The starting design is a 92-residue minibinder whose three helices lie against a largely helical target, a putative pentacotripeptide-repeat region of PROPR from fabids.

Target: MLTALEEVEDLDEALGPWGETLSNKERSIILKEQRSWERALEIFEWFKKKRCHELHVIHYNTVLRILGKAKKWSHLRSLWDEMNVERIAPINSTYGTLIDVYSKGGFEKEALIWLQRMTKQGMKPDEVTMAIVLQLYKKAGEYRKAEEFFEKWSESS

Starting design: MTLEELEAAIDELFDQIGDAKIAYADRVQDNIEVIFEISELIEEGKEEGEDEETKEARRAYNKMLGHVNVLKKLHKVLRKLFKARRKEKKKQ

In silico complex, binder last:
Amino acid sequence: MLTALEEVEDLDEALGPWGETLSNKERSIILKEQRSWERALEIFEWFKKKRCHELHVIHYNTVLRILGKAKKWSHLRSLWDEMNVERIAPINSTYGTLIDVYSKGGFEKEALIWLQRMTKQGMKPDEVTMAIVLQLYKKAGEYRKAEEFFEKWSESS
Amino acid sequence: MTLEELEAAIDELFDQIGDAKIAYADRVQDNIEVIFEISELIEEGKEEGEDEETKEARRAYNKMLGHVNVLKKLHKVLRKLFKARRKEKKKQ
């Protein structure tokens, strides 16, 4: 399957035999193993078009991370807007992914805007998202802000 | 501990949290996917799901919980250090 994707450019030829039987895990692995963000997005659109399986928030999270690592911020924003149109609700790891990719991309302010969006939606950062935000503040040298964030969210509020 | 020693300990703990996050980060998506897979297998189990896939999914979930538990332990230590730092800073 992954070998066929490397050898054959036509997605109907490469994926057609398995497209209706791919699990959510298999589809996520396929997306992650692509060497280019363009190919990953092409495969993601192919999955959507076939309608064999409803795409899960995890598949959206995978593509969001690929786009963020490639610094394709306009594509990333478009995919986020698509999640809303398709009624795919973000989860804790969705916000964690967005915070992480903007932080690693050097956009501290944007990462913090995503944290604010997360908490305004009533979503409490989990332990993993807490660690991501603490690293963001550490990289910025903002230890006082890290302490304030940690004290606010680390308790069972 | 002095304020300087507390701040050095906090900085080192941030490094440990970062290392634990990195060990988890490449597997976060896979572990979340496995959580959804377990959910689907439970629903299919009402239709005779496959036991081996459920076992594999459960092992991956337990591995994810292990990574989260490491972060929880480090965060507990961080809470204590922040409290100690606040107390020591008041003495200034």

The binder's first helix meets the target around Leu134 and Lys138, its second reaches Lys32 and Ile58, and its third runs from Glu127 to Phe150. All structures here are computed, as is every verdict on whether binding rises, falls or holds. Each step mutates the parent sequence, meaning the best binder so far.

## Step 1

Do H75S and L78E weaken or strengthen predicted binding? They weaken it. Binder His75 hydrogen-bonds to target Glu127, while Leu78 rests against target Leu134 and Phe150. In the variant's altered pose, serine touches only Phe150, and the new glutamate sits near target Glu147, which probably repels it.

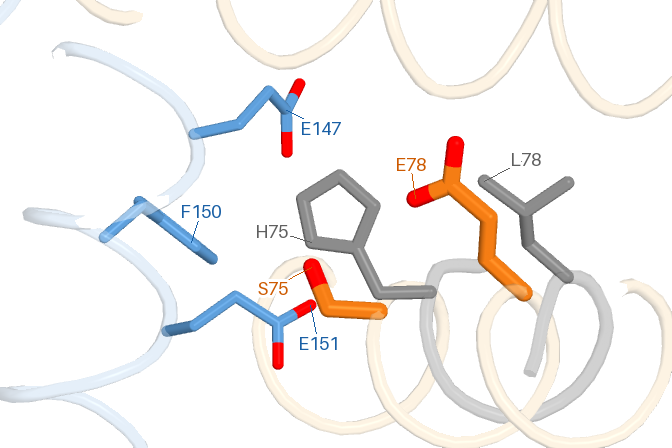
H75S and L78E near target Glu147, Phe150 and Glu151, with the parent overlaid on the new pose (old side chains gray, new orange, target blue). Throughout, dashed lines are the polar contacts of just the one model drawn; the text follows the consensus of the predictions, so the two can differ.

## Step 2

I need a binder at least as good as the parent sequence. Does the V68H, R79L variant clear that bar? No, it is predicted to fall far short. Histidine keeps valine's contact with target Glu127. Leucine touches target Phe150 and Glu151 but cannot make arginine's hydrogen bond to the Ser154 backbone, a loss that may explain only part of the drop.

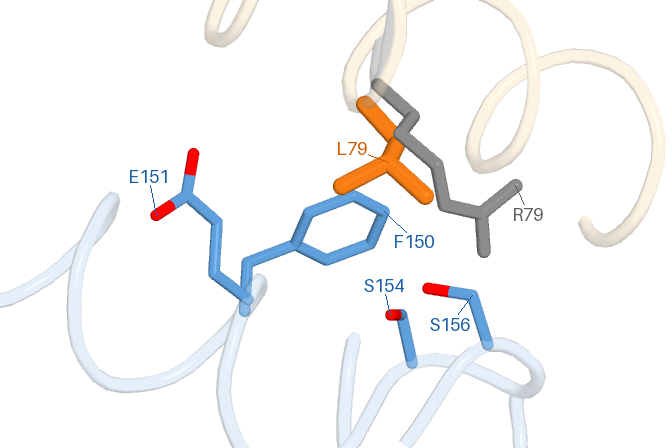
R79L beside target Phe150, Glu151, Ser154 and Ser156.

## Step 3

Is there any binding benefit from D11A, F14E and Q29M? None; they are a predicted liability. Binder Asp11's hydrogen bond to target Tyr143 disappears, as does Phe14's seat among target Leu134, Lys138, Tyr143 and Ala146. A charge probably suits that largely nonpolar patch poorly. The binder repositions, with methionine meeting target Ile132 and Gln135 where glutamine met Lys32.

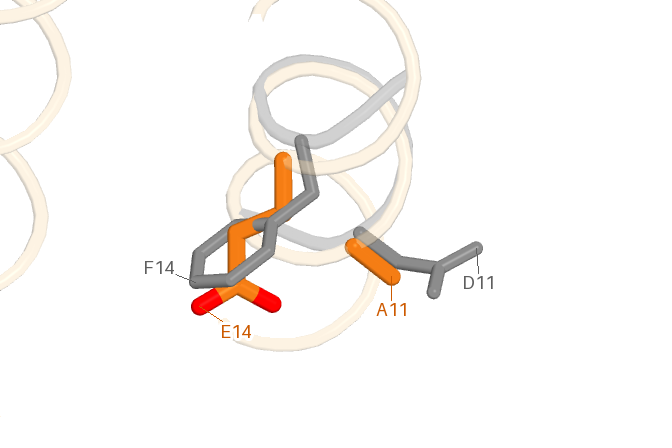
F14E and D11A, with the parent overlaid on the new pose.

## Step 4

If I introduce L78F and F82V, does binding go down? Yes, the prediction drops sharply. Both original side chains lean on target Phe150, and neither replacement holds a contact in the new pose. Staying hydrophobic is apparently not enough, so shape may matter too.

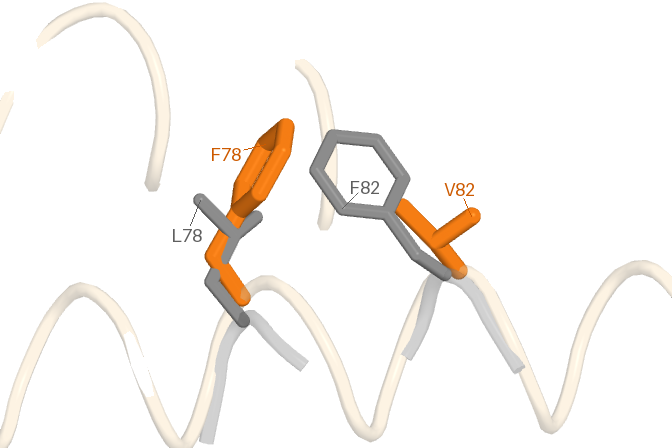
F82V and L78F, with the parent overlaid on the new pose.

## Step 5

What do F14Y and R85A mean for target engagement? Probably much weaker engagement. The binder sits differently, tyrosine makes none of phenylalanine's contacts, and alanine cannot replace arginine's salt bridge to target Glu147. Either change could be responsible.

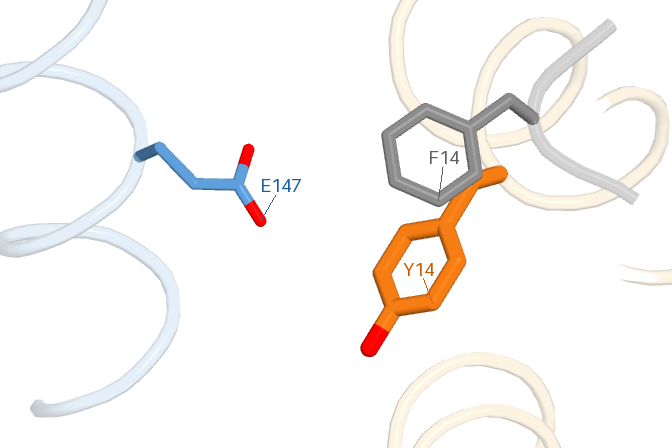
F14Y and target Glu147, with the parent overlaid on the new pose.

## Step 6

Do I22E, H75Y and F82Y compromise binding? No, they are predicted to strengthen it, and this variant becomes the parent sequence. Where isoleucine had no lasting contact, binder Glu22 pairs with target Lys104. Tyr75 hydrogen-bonds to the target backbone at Glu127 and Ala131 and reaches Met130, plausibly thanks to its longer, hydroxyl-tipped ring. Tyr82 keeps phenylalanine's contacts with target Glu147 and Phe150. The gain comes despite lost contacts with target Tyr143, and no single mutation can claim it.

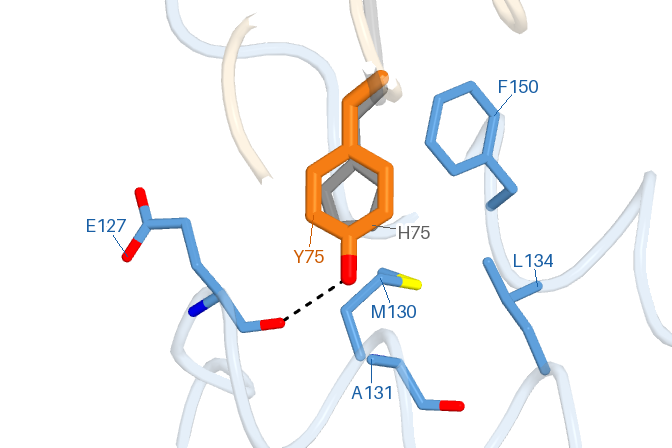
H75Y among target Glu127, Met130, Ala131, Leu134 and Phe150.

## Step 7

Do I17L, E22R and I32F weaken or strengthen predicted binding? They weaken it greatly, and the binder cannot be placed reliably. In the parent sequence, Ile17 touches target Ala131 and Ile32 touches target Ile58. Arginine would face target Lys104 with a like charge, one possible cause.

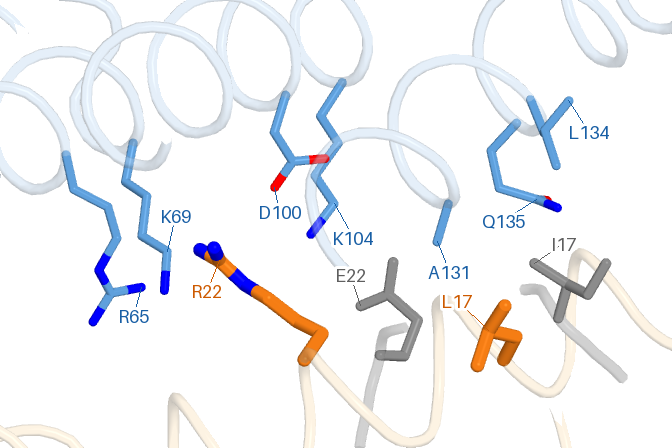
E22R and I17L, overlaid on the parent's pose near target Asp100, Lys104, Ala131 and Leu134.

## Step 8

Does a variant with I17V, E33R and L78K at least match the parent sequence? No, its predicted binding is far poorer. The pose changes, and these positions lose their respective target partners, Ala131, Lys32 and Phe150. Arginine reverses a salt-bridging charge and lysine puts a charge in a nonpolar contact, both plausible penalties.

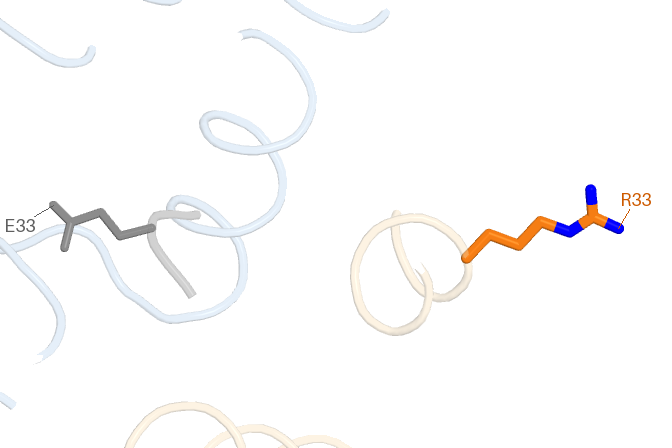
E33R, with the parent overlaid on the new pose.

## Step 9

Is anything gained from F14L, E33R and L78T? No, they are a large predicted liability, and no trustworthy binding arrangement emerges. Again the binder gives up the acid that pairs with target Lys32, and threonine may be too short to reach target Phe150. Leucine's own effect at the target's Leu134 patch cannot be separated out.

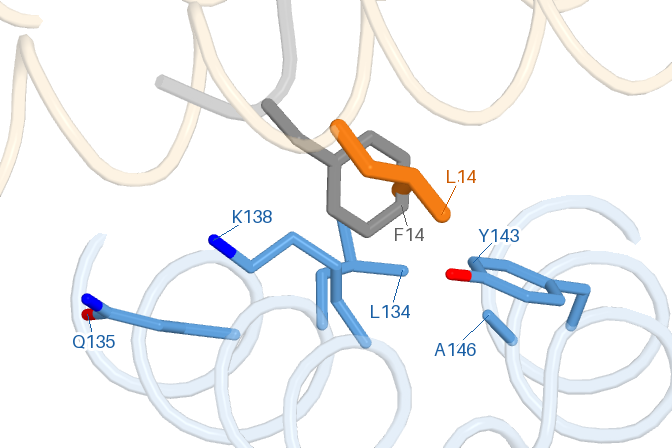
F14L with target Leu134, Gln135, Lys138, Tyr143 and Ala146.

## Step 10

If I introduce E37Q, E40R and L78M, does binding go down? No, it is predicted to hold about steady, and the parent sequence stays. Methionine, flexible and nonpolar, keeps leucine's contact with target Phe150. Binder position 40 has no stable partner either way. Salt bridges to target Lys25 and Lys32 disappear, so they seem dispensable here.

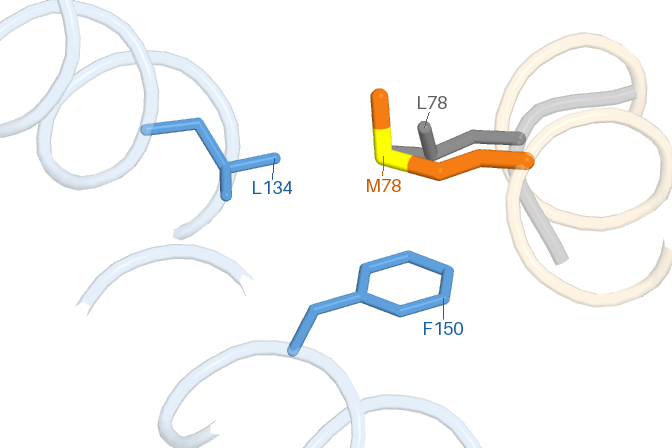
L78M beside target Leu134 and Phe150.

## Step 11

How should F14L, Q16A and K80R affect engagement? Probably very little, so they are not carried forward. Leucine keeps target Leu134 and Lys138 and trades Ala146 and Gln135 for Tyr143, suggesting that a ring is optional here. Binder positions 16 and 80 make no lasting target contact before or after.

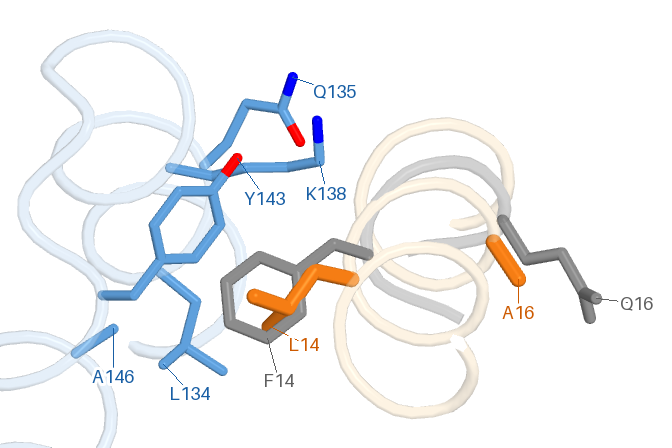
F14L and Q16A near target Leu134, Gln135, Lys138, Tyr143 and Ala146.

## Step 12

Do E40D, L71E and Y75S compromise binding? Yes, severely, by prediction. Binder Leu71 and Tyr75 both cover target Glu127 and Ala131, and their replacements touch nothing consistently. Serine probably lacks the reach, and glutamate may be repelled by Glu127. In the resulting pose, binder Asp40 finds target Lys32 and Arg65, evidently too little compensation.

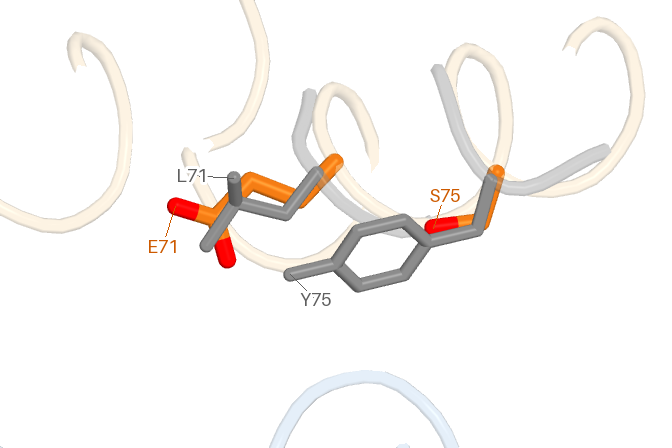
Y75S and L71E, with the parent overlaid on the new pose.

## Step 13

Do E37D and R85V weaken or strengthen predicted binding? They weaken it greatly. The binder moves, and its acid at position 37 swaps target Lys25 for Lys32 and Arg65. Valine loses the salt bridge to target Glu147, as alanine did in step 5, which suggests that binder Arg85 matters, though it is never changed alone.

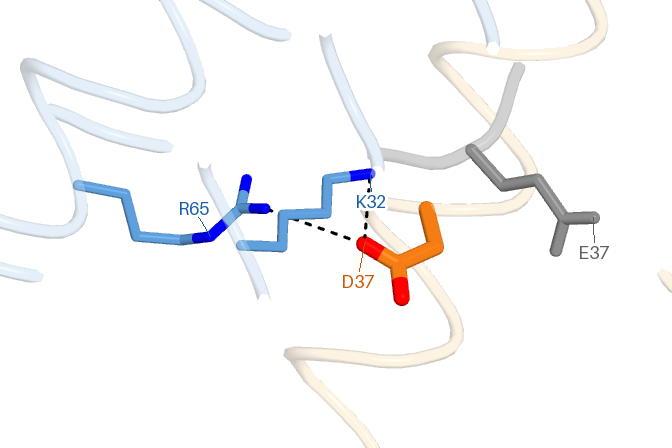
E37D with target Lys32 and Arg65, with the parent overlaid on the new pose.

## Step 14

Is the F14L, I32P variant at least as good as the parent sequence? Yes, it is predicted to surpass it and becomes the new parent. Leucine sits as in step 11, and binder Asp11 again engages target Lys138 and Tyr143. Proline touches target Lys32 and Thr62 instead of Ile58, at the start of the binder's second helix, where its rigid ring is generally well tolerated. Step 11's tie hints that proline contributes, but neither mutation is tested alone.

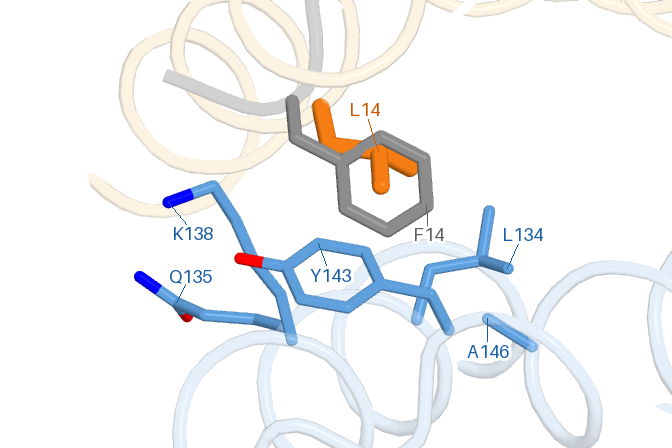
F14L among target Leu134, Gln135, Lys138, Tyr143 and Ala146.

## Step 15

Do I17V and Y82K bring any binding benefit? None; the predicted cost is large. The smaller valine keeps target Ala131 but loses Leu134. Lysine forms a salt bridge to target Glu147 but leaves Phe150, and the binder shifts. The new charge pair apparently cannot make up for the lost nonpolar contact.

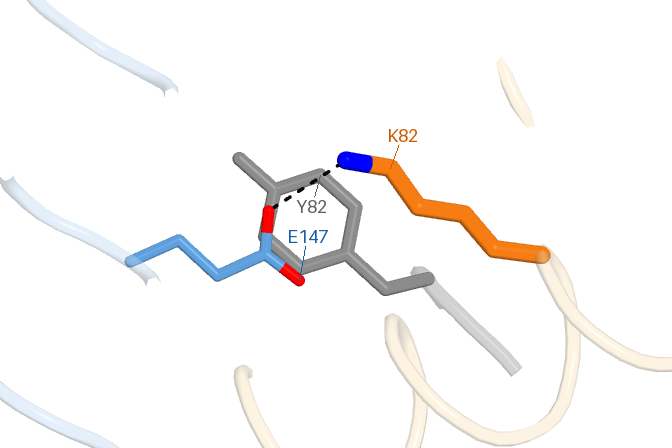
Y82K and target Glu147, with the parent overlaid on the new pose.

## Step 16

If I introduce L14Q, Q29R and D30M, does binding go down? Yes, steeply in the prediction, with no dependable placement of the binder. In the parent sequence, Gln29 hydrogen-bonds to target Arg65, and Asp30 pairs with target Arg65 and Lys69. Adding a positive charge while removing an acid probably suits this basic patch badly, and glutamine makes binder position 14 polar.

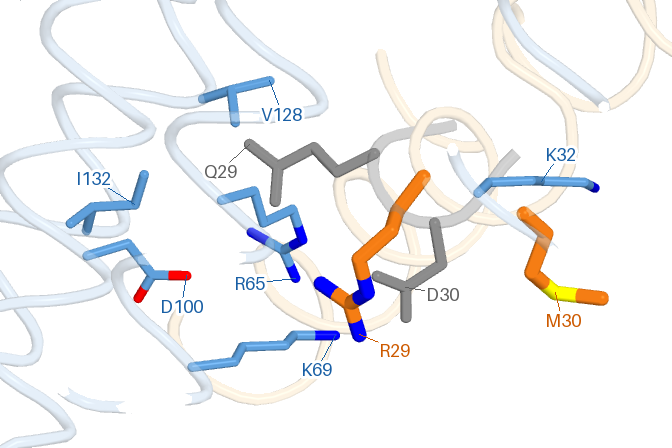
Q29R and D30M, overlaid on the parent's pose near target Lys32, Arg65 and Lys69.

## Step 17

What follows from F36I and Y82K for engagement? Probably a large loss. Binder Phe36 nestles among target Asn24, Lys25, Ser28, His56, Ile58 and His59, a spread that likely favors a broad ring. In a changed pose, isoleucine meets target Ser93 instead, and lysine only grazes target Glu151, again leaving Phe150.

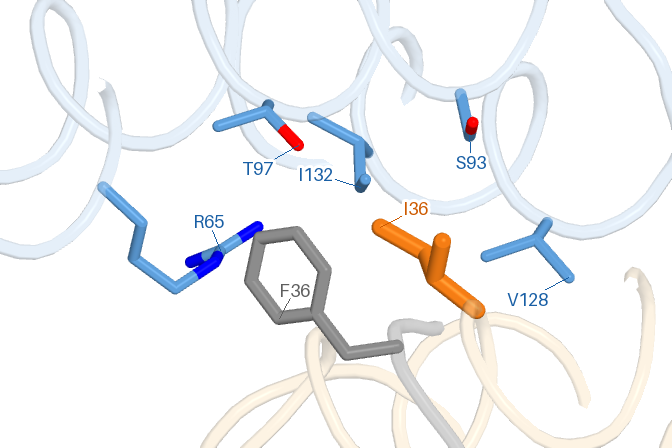
F36I near target Arg65, Ser93 and Thr97, with the parent overlaid on the new pose.

## Step 18

Do F36D and L78W compromise binding? Yes, predicted binding is weaker. Aspartate keeps none of the ring's contacts, and with the binder reoriented, tryptophan lies against target Lys138 and Tyr143 instead of Phe150. It may be too bulky for leucine's place.

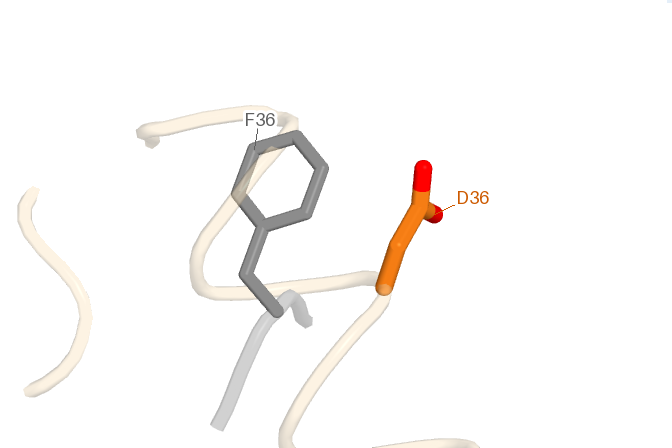
F36D, with the parent overlaid on the new pose.

## What the target wants

The best design is the variant from step 14, which carries F14L, I22E, I32P, H75Y and F82Y. It is predicted to bind better than the start, with a confidently modelled interface.

Final design: MTLEELEAAIDELLDQIGDAKEAYADRVQDNPEVIFEISELIEEGKEEGEDEETKEARRAYNKMLGHVNVLKKLYKVLRKLYKARRKEKKKQ

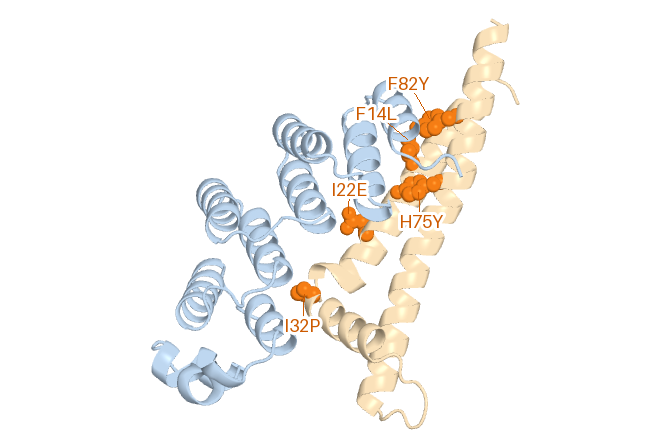
The final complex, with the target pale blue, the binder pale orange and the mutated side chains as orange spheres.

Because mutations come in groups, the preferences at single positions are inferences. The predictions favor a largely nonpolar binder face over target Ala131, Leu134 and Phe150: leucine or phenylalanine at 14, isoleucine at 17, leucine at 71, leucine or methionine at 78, and an aromatic ring at 82. Tyrosine at 75 adds hydrogen bonds to the target backbone. On the binder's second helix, they favor proline at 32 and phenylalanine at 36.

Around this face, the predictions favor complementary charges: binder Asp11 and Asp15 against target Lys138, Glu22 against Lys104, Asp30 against Arg65 and Lys69, and Arg85 and Arg86 against Glu147. They disfavor variants that put charges at binder positions 14, 36, 71, 78 or 82, shrink 75, enlarge 78 to a ring, remove arginine from 79 or 85, or place arginine at 22, 29 or 33, facing the target's basic residues.